# A nanobody against the helical face of an ABM domain

The target, an ABM domain-containing protein from Actinomycetota: MFCVISQWTATEDLSDELEATVQNAFVPGIMALGAVSVHFVETDERSMQVVTVYPDEETANVAREKQEAIRAQAVDQMPVQYVGEVRGRVFANG

The starting binder, a nanobody: QVQLVESGGGLVQAEGSLRLSCLVSGDISDIFWMGWYRQAPGKQREFVARIYSNDYIQYADSVRGRFTISKDNSKKTLYLQMGSLQPEDTAVYYCRLWADGDYWGQGTQVTVSS

Predicted structure:
């Protein structure tokens, strides 16, 4: 398994409507790229991480361009800013 | 090389209906969502409706219940069925597509007379 973790900040509090958009549109969009799971995690006030788990590094690499396009449109629709990402092999999991 | 061509705009009387079409040329398989925006004279461009690749749909409150967005993937076409039209719906309507980038059509004029 291979993981992509992106860091985000929000310039405003996210509304219930925006959270519903994430759940109903963005989650399925990322899962369609071949992810095993994706989690949108509030790590602090107006700070978030998106944890995307792929079955292997090849799937994550193939998905990279499309995942970046989905991120760009999140910036267009929502009061959020992309900070960066880290990528790595999942060496232990439950 | 993705291009969006709107059609179906025109002049219609209040309470009338129009169907807008947006033909997409290029590879449609990368589309995350397609949608409609509009710009009335002297106003900012505003969201009207959006349909995601998984068929999740969103409407602006001002059009909910009167407009219906749909797509036909085999024809690479996005539709907006506009019903119960009012003079305040007068605007240039733009097709928008988000995929590997952000794409806009040139717009089609809709004019609703009283």

The site lay on the target's helices, from Glu17 to Leu33 and from Lys66 to Gln77. Numbering runs sequentially along each chain and follows no antibody scheme. All structures and effects on binding were computed, and none was tested by experiment. Each candidate was made from, and compared with, the best design so far, called the template.

## CDR2 and its neighbors

The first edit, p.Tyr52Ile, was predicted to worsen binding greatly. In CDR2, Tyr52 had rested against target Ala25 and hydrogen-bonded to Gln77, whereas the isoleucine candidate could not be placed reliably. A short, branched chain probably could not replace the ring's broad surface.

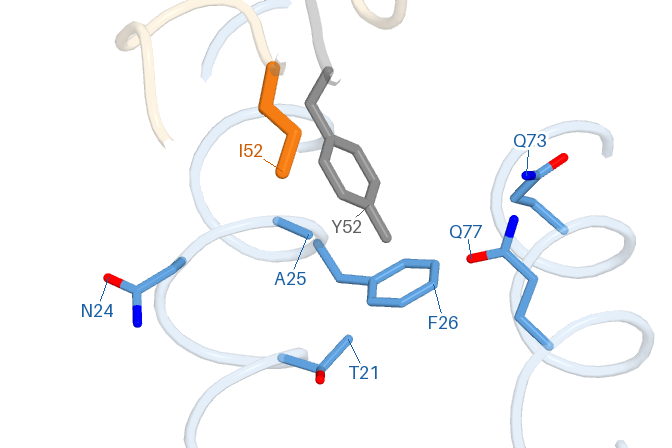
The p.Tyr52Ile edit near target Ala25 and Gln77, with the old side chain gray, the new one orange and target residues blue. These views use one predicted model apiece and draw its polar contacts as dashes; only those that persist from model to model count as bonds in the text.

Following p.Gln58Asn, the complex was predicted to be more stable. The shorter CDR2 amide kept the hydrogen bond to target Thr21, which binder Tyr52 and Tyr56 now also touched. This closer fit apparently outweighed the approach of binder Asp61 to the like-charged target Glu17. The edit entered the template.

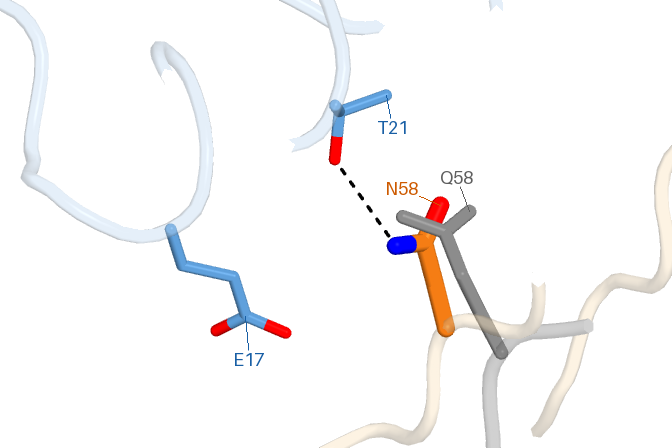
The p.Gln58Asn edit with target Glu17 and Thr21.

Relative to the template, p.Tyr56Asp seemed in the model to disfavor complex formation strongly. The CDR2 ring had covered target Thr21 and Asn24; with aspartate, no dependable arrangement emerged. A small, charged group that prefers water was probably a poor cover for this surface.

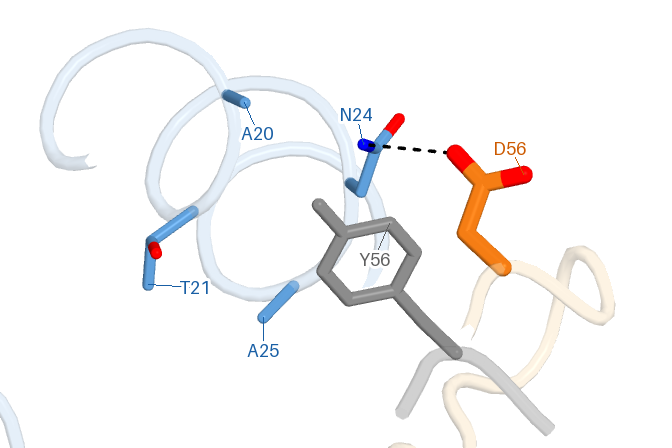
The p.Tyr56Asp edit with target Ala20, Thr21, Asn24 and Ala25.

The edit p.Arg50Lys made the nanobody a far poorer predicted binder. Arg50, in CDR2, had lain against target Gln77 and hydrogen-bonded to it, and the lysine candidate's position was uncertain. Positive charge alone evidently did not suffice, suggesting a role for arginine's flat guanidinium group.

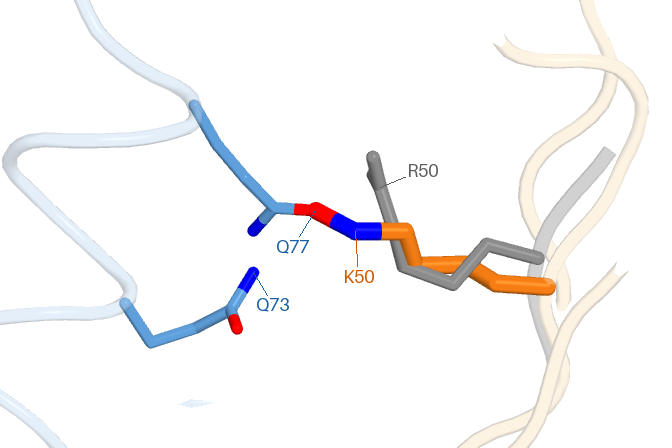
The p.Arg50Lys edit with target Gln73 and Gln77.

With p.Arg50Ser and p.Asn54Asp together, predicted affinity fell steeply. The old CDR2 residues had hydrogen-bonded to target Gln77 and the Asn24 backbone, respectively, and the new pair gave no trustworthy complex. Serine lacks arginine's reach and aspartate lacks asparagine's donor group, but neither edit could be blamed separately.

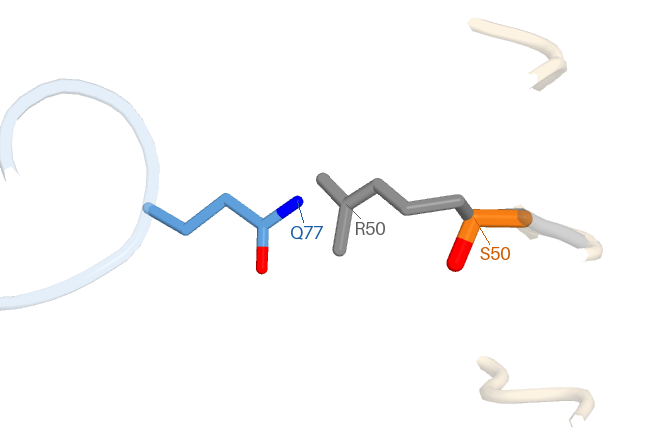
The p.Arg50Ser edit near target Gln77, with the candidate laid onto the earlier design's pose.

## CDR3 and the CDR2 tip

Against the template, p.Trp98Phe gave stronger predicted binding. In CDR3, tryptophan had touched target Ala72 and Gln73, while phenylalanine met Ala69 and Gln73. The smaller ring may have sat more comfortably beside the helix, and it was carried forward.

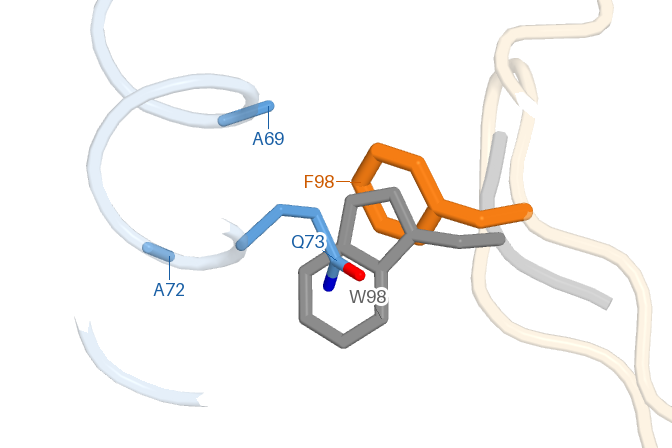
The p.Trp98Phe edit with target Ala69, Ala72 and Gln73.

For p.Asn54Ser, the prediction was improved binding. Serine preserved the hydrogen bond to the target's Asn24 backbone and added contact with Pro28. Binder Tyr52 reached target Phe26 and Tyr56 reached Ala25, although Arg50 lost its hydrogen bond to Gln77. A smaller residue perhaps let CDR2 settle closer, and the edit was kept.

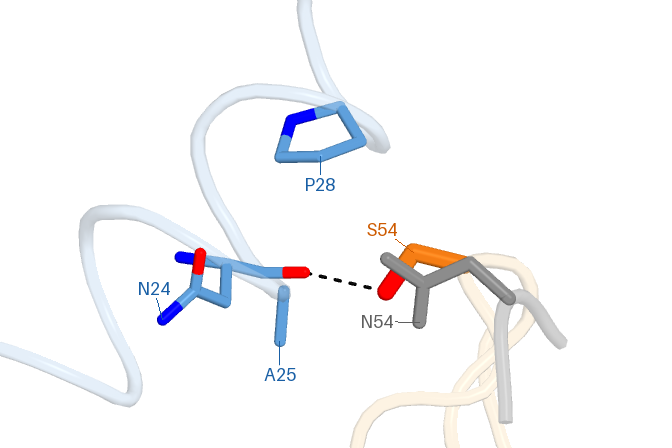
The p.Asn54Ser edit with target Asn24, Ala25 and Pro28.

Following p.Ser54Phe, the modeled complex was much less stable. Phenylalanine still touched target Pro28, but the hydrogen bond to the Asn24 backbone disappeared. The position seemed to call for a compact polar group, so serine stayed.

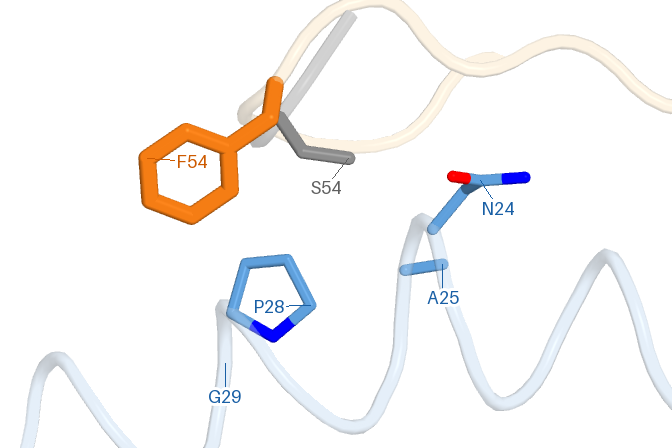
The p.Ser54Phe edit with target Asn24, Ala25, Pro28 and Gly29.

## CDR1 and the surface around Gln73

The edit p.Trp33Leu seemed to leave predicted complex formation essentially unaffected. In CDR1, Trp33 had both leaned on target Gln73 and hydrogen-bonded to it. Leucine kept only the close contact, suggesting that the bond contributed little. The template was unchanged.

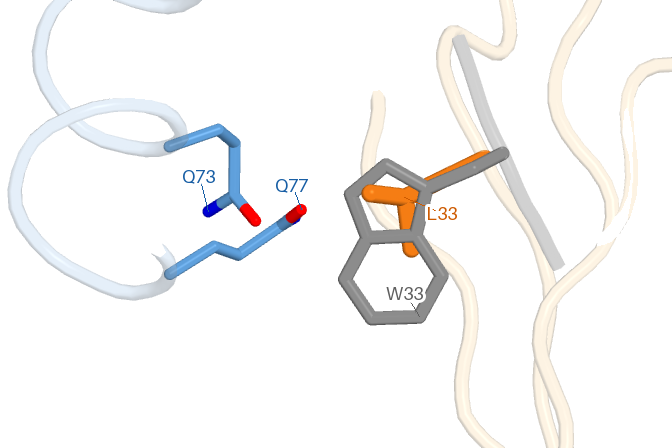
The p.Trp33Leu edit with target Gln73 and Gln77.

Relative to the template, p.Ser29Asp made a roughly equivalent binder in the model. Neither residue at this CDR1 position held a lasting contact with the target, so the added charge presumably faced water. The edit was not adopted.

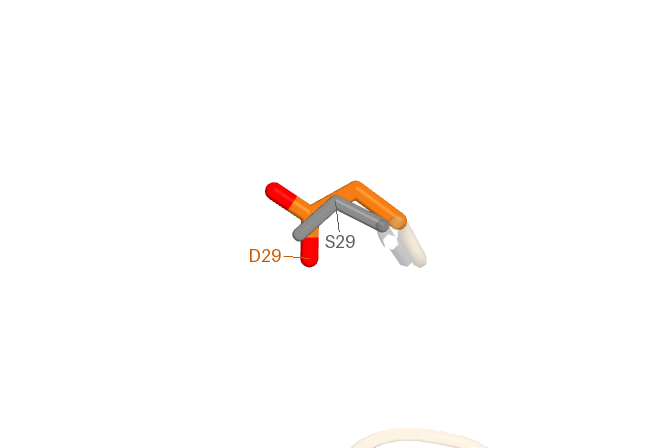
The p.Ser29Asp edit, with no target residue close enough to be drawn.

When the binder was modified through p.Trp33Ser, its predicted affinity held about steady. Serine hydrogen-bonded to target Gln73 without the ring's packing, and binder Phe98 lost touch with Ala69. Bulk was apparently not essential here, but the template kept tryptophan.

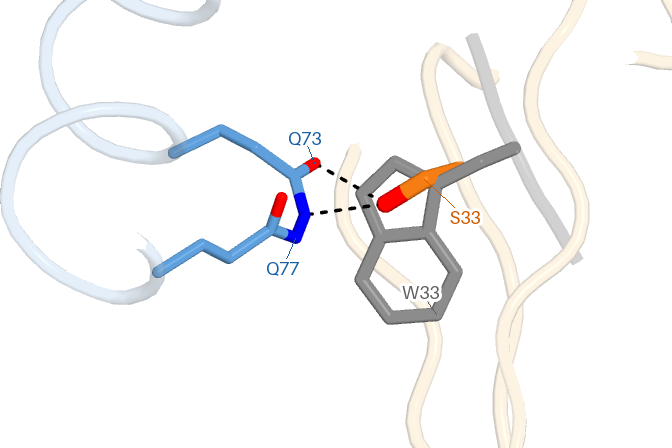
The p.Trp33Ser edit with target Gln73 and Gln77.

Against the template, p.Phe32Tyr gave far weaker predicted binding. This CDR1 phenylalanine had nestled among target Ala25, Phe26, Gly29, Ile70 and Gln73, bridging the helices. Tyrosine retained only Gly29 and Ile70, and binder Tyr52 lost Phe26. The added hydroxyl probably found neither room nor a partner in this largely nonpolar hollow.

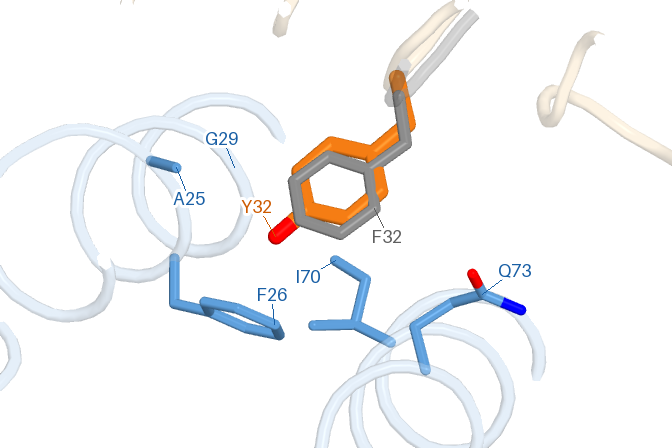
The p.Phe32Tyr edit with target Ala25, Phe26, Gly29, Ile70 and Gln73.

With p.Trp33Phe, binding was predicted to improve. Phenylalanine lay against target Gln73 without a hydrogen bond, while binder Arg50 regained its bond to Gln77. Since leucine and serine had brought no gain, a ring of this size may have been particularly suited to supporting the arginine. The edit joined the template.

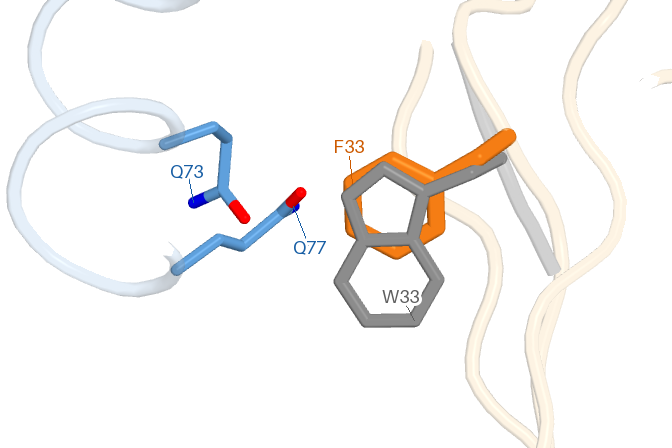
The p.Trp33Phe edit with target Gln73 and Gln77.

## The Gln77 and Lys66 edges

Following p.Arg50His, the complex was predicted to be less stable. Histidine touched target Gln77 but formed no hydrogen bond, and binder Tyr52 slipped away from Phe26. The shorter side chain probably could not reproduce arginine's reach, and it was set aside.

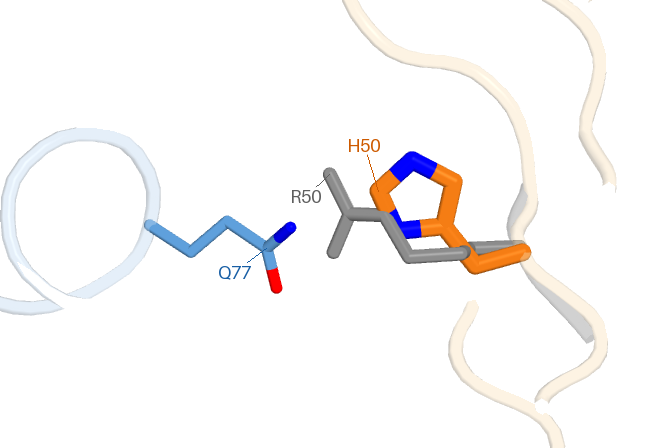
The p.Arg50His edit with target Gln77.

Together, p.Asp30Trp and p.Tyr52Phe seemed in the model to favor complex formation. In CDR1, Asp30 had made a backbone hydrogen bond to target Lys66, whereas tryptophan spread across Leu33, Lys66 and Ile70. Phe52 kept the tyrosine's contacts with target Thr21, Ala25 and Phe26 but gave up its bond to Gln77. This candidate alone could not apportion the credit, and both edits were carried forward.

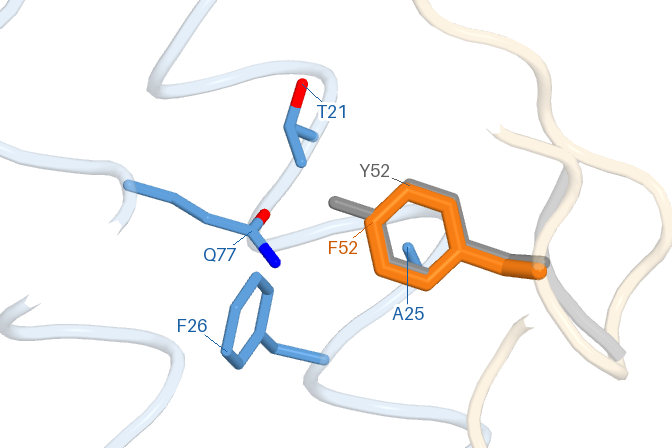
The p.Tyr52Phe edit with target Thr21, Ala25, Phe26 and Gln77.

The reverse edit p.Trp30Asp made the nanobody a poorer predicted binder. Aspartate touched target Lys66 and formed a salt bridge with it, but left Leu33 and Ile70 behind. With Phe52 held constant, this isolated the benefit of tryptophan, which stayed. Covering nonpolar surface was apparently worth more than an ion pair competing with water.

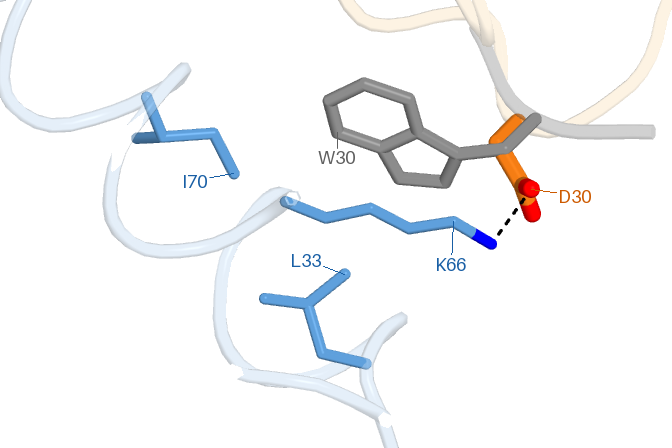
The p.Trp30Asp edit with target Leu33, Lys66 and Ile70.

When the binder was modified through p.Arg50Met, its predicted affinity fell. Methionine maintained contact with target Gln77 but lost the hydrogen bond. Considered alongside lysine and histidine, it suggested that arginine's combination of length, flatness and hydrogen-bond donors mattered, so arginine remained.

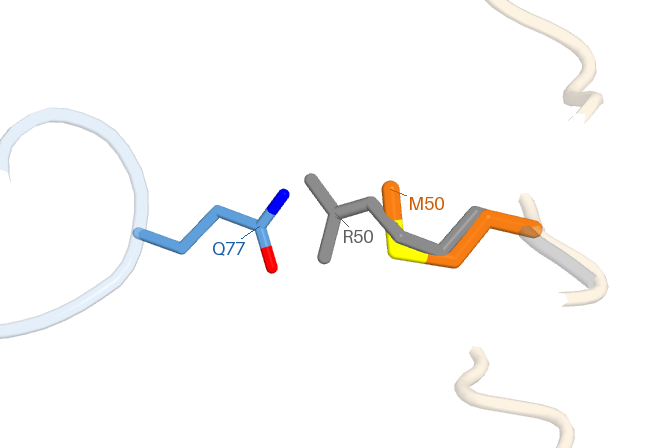
The p.Arg50Met edit with target Gln77.

## The assembled interface

The best design carried p.Asp30Trp, p.Trp33Phe, p.Tyr52Phe, p.Asn54Ser, p.Gln58Asn and p.Trp98Phe. It was predicted to bind far better than the starting nanobody, through a confidently modeled interface.

Its sequence: QVQLVESGGGLVQAEGSLRLSCLVSGDISWIFFMGWYRQAPGKQREFVARIFSSDYINYADSVRGRFTISKDNSKKTLYLQMGSLQPEDTAVYYCRLFADGDYWGQGTQVTVSS

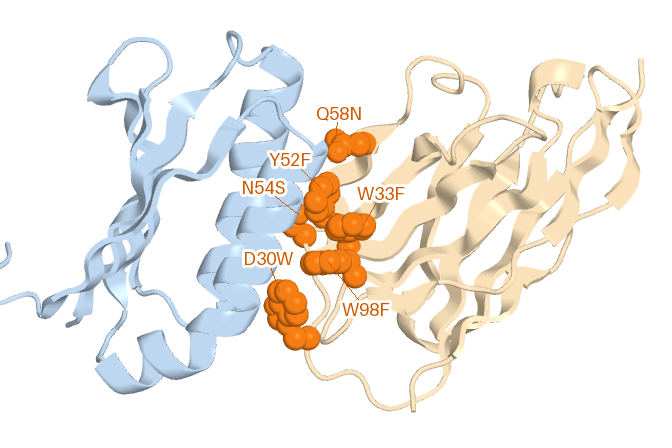
The whole final complex, with the target pale blue, the binder pale orange and side chains that differ from the start as orange spheres.

The predictions favored an aromatic surface on the binder: Phe32 between the helices, Trp30 over target Leu33, Lys66 and Ile70, and rings at positions 52 and 56 along the helix bearing Thr21 and Ala25. Beside target Gln73, phenylalanine was preferred to tryptophan at binder positions 33 and 98, although 33 also tolerated leucine and serine.

Among polar residues, the predictions favored Arg50 against target Gln77, a small Ser54 at the Asn24 backbone and a short Asn58 at Thr21. They argued against an added hydroxyl at binder position 32, a bulky nonpolar ring at 54, isoleucine at 52, aspartate at 30 or 56, and every replacement tried for Arg50.